The binder covers a stretch of β-strands and adjoining loops on the acetyltransferase PA5475 from Pseudomonas aeruginosa. Valine, leucine and histidine side chains form a largely nonpolar patch there, bordered by arginines and acidic residues.

Target sequence: MSNVQNASRSSAFAAVEGDHWVESLDDGRHVLIRPLREEDRERERQFINRLSPATRHFRFLGEIKEASPALLDQLMDIDYQQSMAFVALVHEDGELREVGISRYAACCEEGQCECAVTIADDYQGLGLDAVLMRHLIDVARRNGFRQMYSVDSAANRAMRDLCCALGFVGQRDPDDSTQVIHRLAL

Starting minibinder, 65 residues: MTPAELVEKAREALKEFLAERGENYDDFAVFLEIIGVGEYATIDVYLKKENVDSESKKIRVQVPN

Predicted starting complex, target first:
Amino acid sequence: MSNVQNASRSSAFAAVEGDHWVESLDDGRHVLIRPLREEDRERERQFINRLSPATRHFRFLGEIKEASPALLDQLMDIDYQQSMAFVALVHEDGELREVGISRYAACCEEGQCECAVTIADDYQGLGLDAVLMRHLIDVARRNGFRQMYSVDSAANRAMRDLCCALGFVGQRDPDDSTQVIHRLAL
Amino acid sequence: MTPAELVEKAREALKEFLAERGENYDDFAVFLEIIGVGEYATIDVYLKKENVDSESKKIRVQVPN
Repeated sequence: MSNVQNASRSSAFAAVEGDHWVESLDDGRHVLIRPLREEDRERERQFINRLSPATRHFRFLGEIKEASPALLDQLMDIDYQQSMAFVALVHEDGELREVGISRYAACCEEGQCECAVTIADDYQGLGLDAVLMRHLIDVARRNGFRQMYSVDSAANRAMRDLCCALGFVGQRDPDDSTQVIHRLAL
Repeated sequence: MTPAELVEKAREALKEFLAERGENYDDFAVFLEIIGVGEYATIDVYLKKENVDSESKKIRVQVPN
């Protein structure tokens, strides 16, 4: 607690507008959602490293055993306009732990962005993926994007179900039958 | 102080602050994040009153290190 008188005390509970939310999961637990920041680098590293191999594969469409410094440099490179990321945080053992993230980045076609969402294995099935994506979609619209897409493994039923619920339209990738391209008009 | 001790000090102060205003800490979902540490620790407190249609709120507090 601050020992200083809370000089703006009556406004201490004033709503702070912005990109932060305390959201409820389907099982009643709560998460903090906010934009990814540089100080989250270690949280992001631990998040990726704790993912099961299957979950990590679906995120990276390849085999990564751990987050390299180069990968983290890329993931932390967010300008909040042409690229954006929202992190979900929980208290665990007295510290904040990242349990999910959604992100987009502008791609080469004007008005188009590519997105991804990943949920820690112990937090899957609680609606967190939808919450993170809805915040991401809202920001992508405000930042002027007209289409969002993802390229996902055809075997990833959870992502297919999520995309359907959010209004994406899926099409099997004509160049790679193991992948589906999901597109959303913004 | 350790980060965990600072967070708990901020949590206790929040409980007192809420009680002074007739609120019960246990009615809120609360997250605490250390923003900076020096002679004082600066902590962002995110809170939302449960079971009502309320906005999430953020306040910033300082506690002695």

The structures and effects described here are all predictions from models, and none has been checked by experiment. Each mutant is compared with the baseline, the best design up to that point.

## Phe31Trp

Phe31, on the binder's first strand, nestles among target residues Val22, His30, Val31, Leu32, Val90 and His91. Replacing it with tryptophan is predicted to diminish binding. No reliable pose emerges, so the new contacts are unknown, but the double ring may be too large for the site. Phe31 stays.

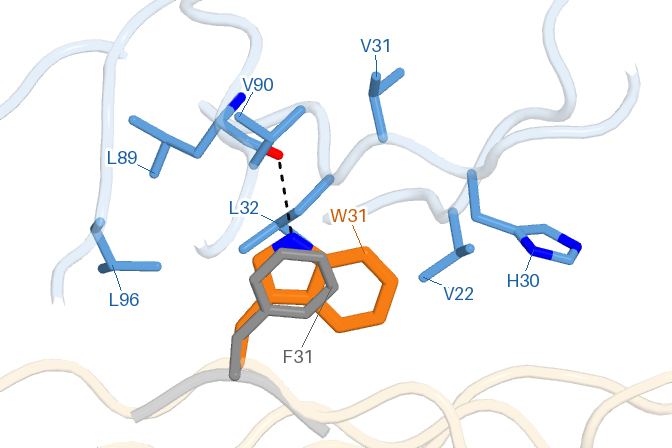
Phe31Trp, with the old side chain in gray, the new one in orange, and target residues including Val22, His30 and Leu32 in blue. Only one of the repeated predictions is pictured each time, with dashes for its possible hydrogen bonds; the description keeps to bonds found in a majority of the models.

## Phe17Tyr

This mutant adds a hydroxyl to Phe17, a binder helix residue that grazes the target's Arg9. Predicted binding is about the same. The pose shifts and the tyrosine brushes target Phe13, so neither ring seems engaged enough to matter, and the baseline stands.

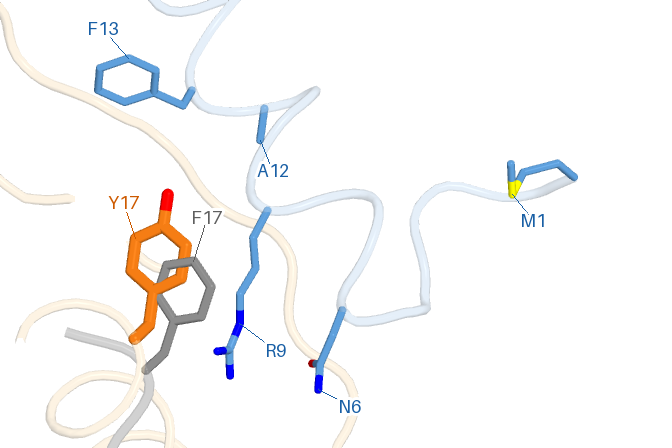
Phe17Tyr, with target residues including Arg9 and Phe13.

## Val63His

Histidine replaces Val63, which sits on the binder's third strand without a steady target partner. The change is predicted to leave binding much as it is. In a shifted pose, His63 just reaches target Ser11, while binder Lys58 and Arg60 form backbone hydrogen bonds with target Val16 and Ala14. The extra contacts bring no evident benefit, and valine remains.

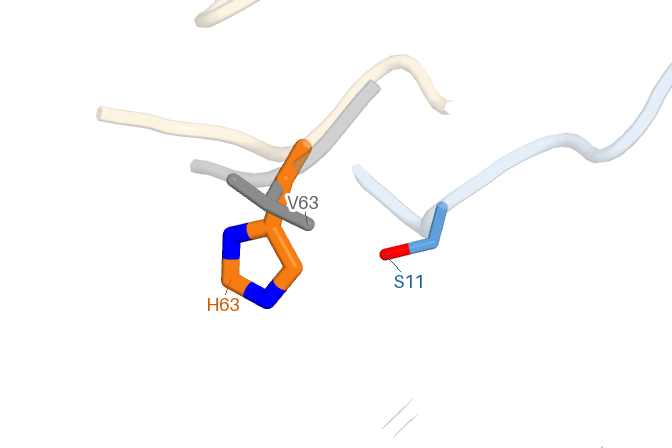
Val63His near target Ser11, with the old binder laid onto the new pose.

## Leu32Tyr

The binder's Leu32, on the first strand, rests against target His91 and hydrogen-bonds to it through the backbone. Tyrosine here is predicted to boost binding. Both interactions persist, and binder Val7 now meets target Gly94. An aromatic ring may suit the histidine better, or may help seat the helix against the nearby target loop. Tyr32 joins the baseline.

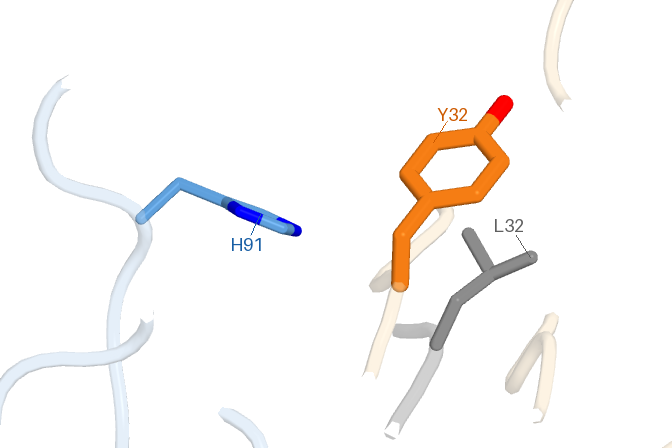
Leu32Tyr beside target His91.

## Ala29Ile

On the same strand, Ala29 touches only the target's His30. Its replacement by isoleucine is predicted to boost binding, and is carried forward. Ile29 keeps that contact and also reaches target Val22, probably covering nonpolar surface that a lone methyl group leaves open.

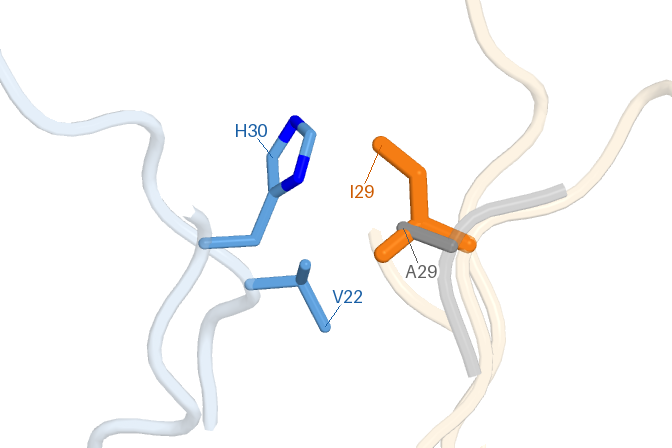
Ala29Ile with target Val22 and His30.

## Pro3Tyr

Pro3, at the start of the binder's helix, lies against target Glu95 and here becomes tyrosine. The prediction is diminished binding, so proline stays. The ring touches target Gly94 as well as Glu95, but the pose shifts and binder Val7 loses Gly94. The replacement may disturb how the helix sits on this loop.

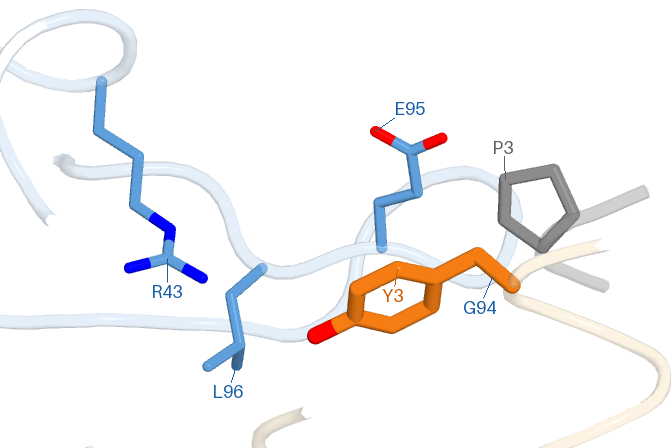
Pro3Tyr with target Arg43, Gly94, Glu95 and Leu96.

## Phe31Tyr

This replacement adds a hydroxyl to binder Phe31, now surrounded by target Val22, His30, Val31, Leu32 and His91. It is predicted to diminish binding sharply. Tyr31 hydrogen-bonds to the backbone of target His30 and Val31, yet the pose moves and binder Val7 parts from target Gly94. The new bonds probably cannot repay the cost of fitting and burying a polar group. Together with the tryptophan result, this suggests little room for anything beyond phenylalanine, which is retained.

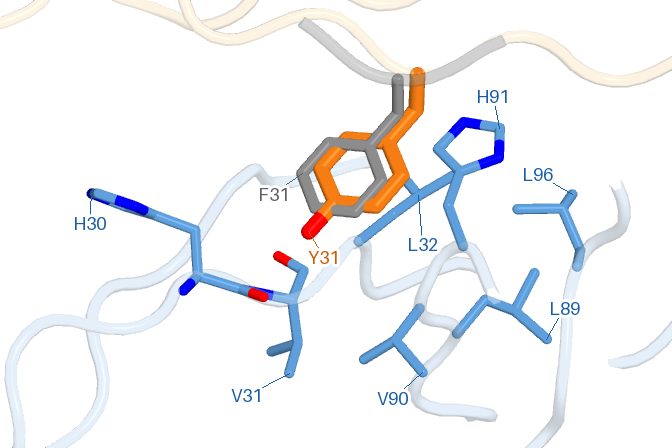
Phe31Tyr among target residues including His30, Val31, Leu32 and His91.

## Pro3Asn

Asparagine, small and polar, takes the place of binder Pro3 against target Glu95. This mutant is also predicted to diminish binding and is set aside. Asn3 hydrogen-bonds to Glu95, but binder Val7 again loses target Gly94. Since two very different replacements share that loss, proline's rigidity may be what positions the start of the helix.

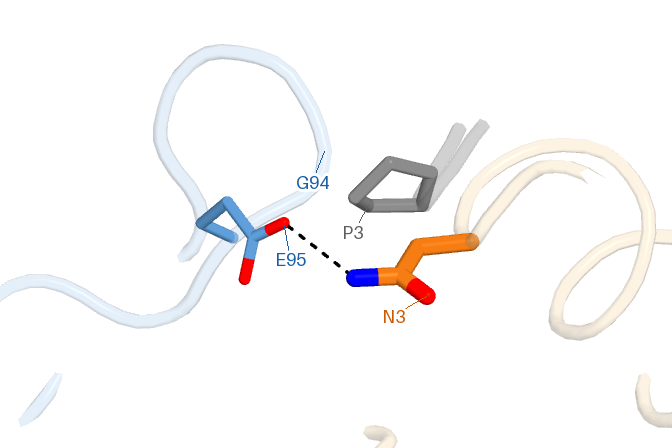
Pro3Asn beside target Gly94 and Glu95.

## Tyr46Phe

Tyr46, on the binder's second strand, leans on the target's His20 and Leu32. Removing its hydroxyl to give phenylalanine is predicted to diminish binding. The ring keeps both partners, although the pose shifts and binder Val7 leaves target Gly94. The hydroxyl may help hold the binder's orientation, but the contacts do not show how. The baseline keeps tyrosine.

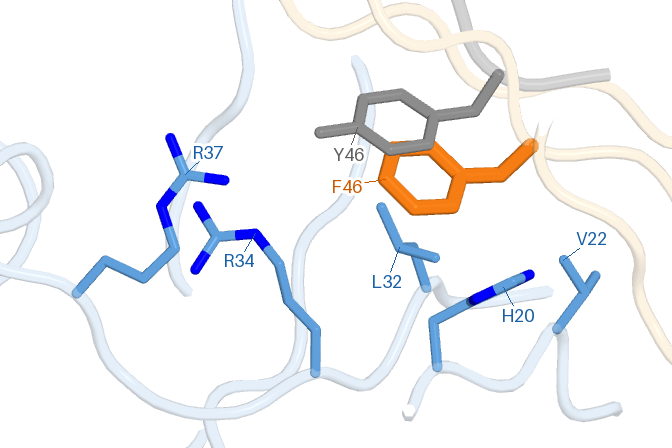
Tyr46Phe with target residues including His20, Leu32, Arg34 and Arg37.

## Ser56Thr

In a binder loop, Ser56 contacts target Trp21 and Val22 and hydrogen-bonds to the backbone of the latter. With threonine in its place, predicted binding gets a boost. Thr56 preserves these interactions and adds both packing and a backbone hydrogen bond to target His20. Binder Lys58 also meets His20, though binder Tyr32 no longer packs against target His91. Threonine's branching methyl probably adds surface and steadies the loop without sacrificing the hydroxyl. Thr56 enters the baseline.

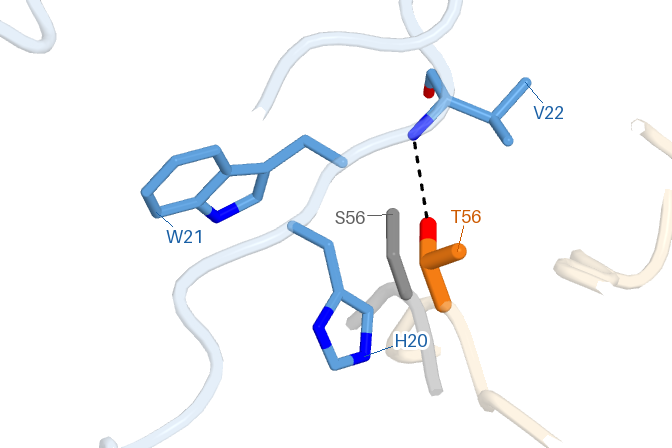
Ser56Thr with target His20, Trp21 and Val22.

## Lys48Arg

Arginine replaces Lys48, which reaches from the binder's second strand to target Val22. No clear change in binding is predicted. Arg48 hydrogen-bonds to target Ser24 and the Val22 backbone, perhaps an even trade because such bonds compete with water. Lysine is kept.

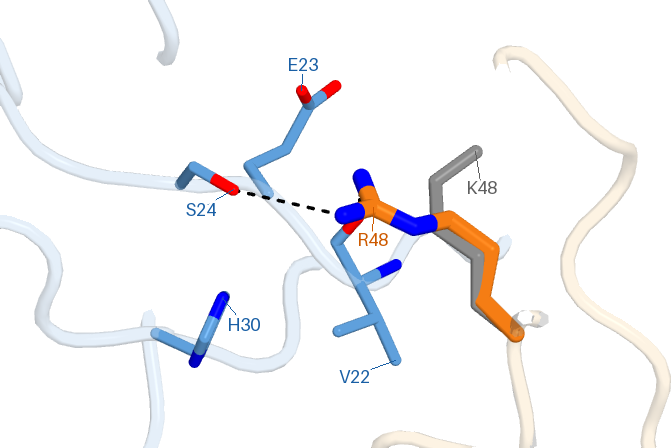
Lys48Arg near target Val22, Glu23, Ser24 and His30, with the old binder laid onto the new pose.

## Lys9Ala

Lys9, on the binder's helix, makes only glancing contact with target Ser2. Trimming it to alanine leaves predicted binding essentially level. Ala9 has no lasting target contact, which suggests that the position contributes little either way. The baseline is unchanged.

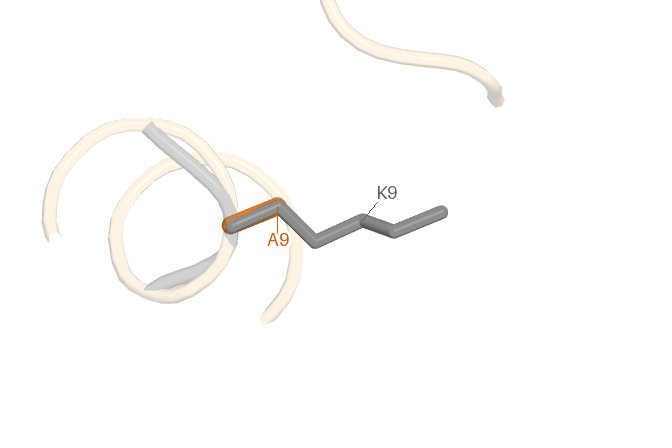
Lys9Ala, with no target residue close enough to be drawn.

## Ala4Thr

Here threonine replaces Ala4, a binder helix residue that skims target Asp93 and Gly94. Binding is expected to stay about the same. Thr4 gains a hydrogen bond to the Asp93 backbone, but a bond at the rim of the interface may be worth little more than one to solvent. Alanine remains.

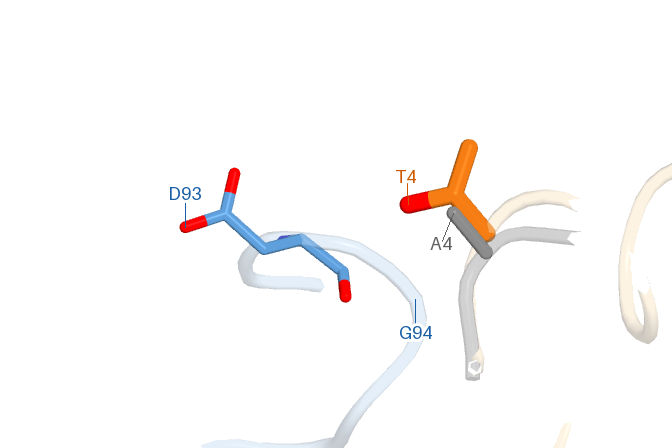
Ala4Thr beside target Asp93 and Gly94.

## Ile59Tyr

Ile59, on the binder's third strand, lies along target Val4, Gln5 and Asn6. Tyrosine is predicted neither to boost nor to diminish binding. The pose shifts, Tyr59 meets target Phe13, Ala14 and Ala15, and the binder's helix trades contact with target Val4 for Phe13. The target's N-terminal segment may have several comparable ways of resting on the binder. The replacement is not adopted.

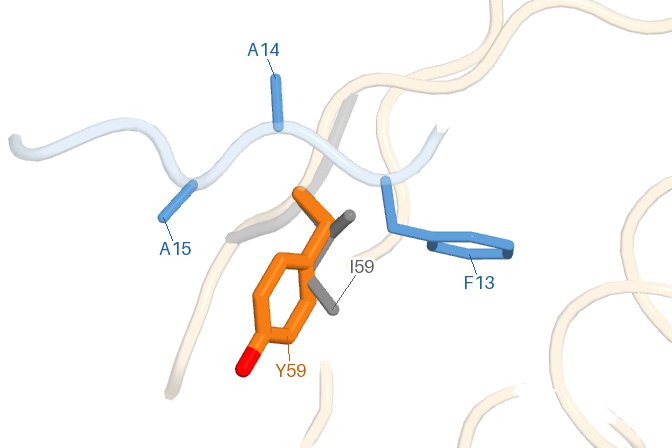
Ile59Tyr with target Phe13, Ala14 and Ala15, the old binder laid onto the new pose.

## Ile29Ala

This mutant returns binder Ile29, which spans target Val22 and His30, to alanine. The reversal is predicted to diminish binding. Ala29 reaches only His30, and binder Gln62 loses its backbone hydrogen bond with target Asn3. The result mirrors Ala29Ile and supports the inference that covering Val22 matters, so isoleucine stays.

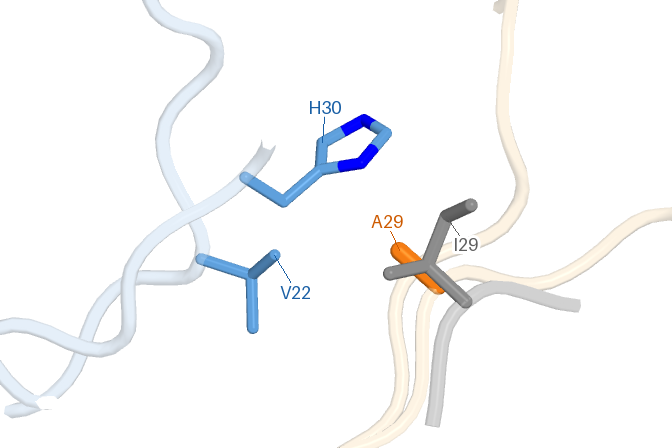
Ile29Ala with target Val22 and His30.

## The design and its interface

The best design of the series carries Ala29Ile, Leu32Tyr and Ser56Thr, which together are predicted to boost binding greatly over the start.

Its sequence: MTPAELVEKAREALKEFLAERGENYDDFIVFYEIIGVGEYATIDVYLKKENVDSETKKIRVQVPN

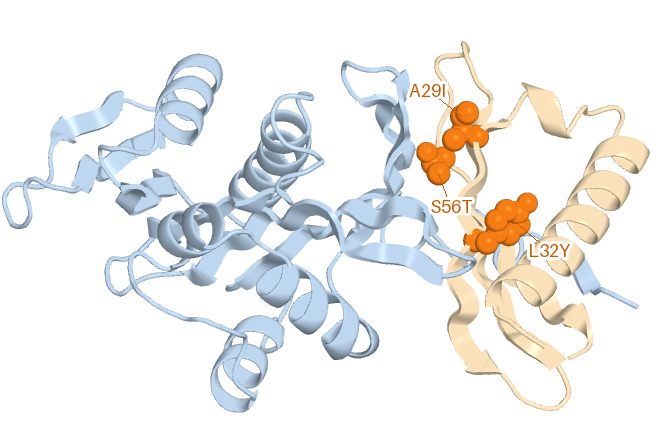
The whole final complex, with the target in pale blue, the binder in pale orange, and the side chains that differ from the start as orange spheres.

The predictions favor a binder whose first strand fits closely onto the target's nonpolar patch. That means isoleucine at 29 to span target Val22 and His30, phenylalanine at 31 in the middle, and tyrosine at 32, with its backbone bond to target His91. Around this core they favor Tyr46 with its hydroxyl, threonine at 56 against target His20 through Val22, and proline at 3, with binder Val7 resting on target Gly94.

In the model, binder Glu33 also forms salt bridges with target Arg34, Arg37 and Arg43, though no mutant tests its importance. The binder's third strand pairs with the target's N-terminal segment through backbone hydrogen bonds, and the replacements tried at 59 and 63 make little predicted difference.

The changes to avoid are a larger or more polar ring at 31, shrinking 29 to alanine, removing the hydroxyl at 46, and swapping proline at 3 for tyrosine or asparagine. An extra hydrogen bond is a poor guide by itself, since those added at binder positions 3, 4, 31 and 48 bring no predicted gain. What the predictions favor is modest added bulk beside the nonpolar patch that keeps the existing hydrogen bonds intact.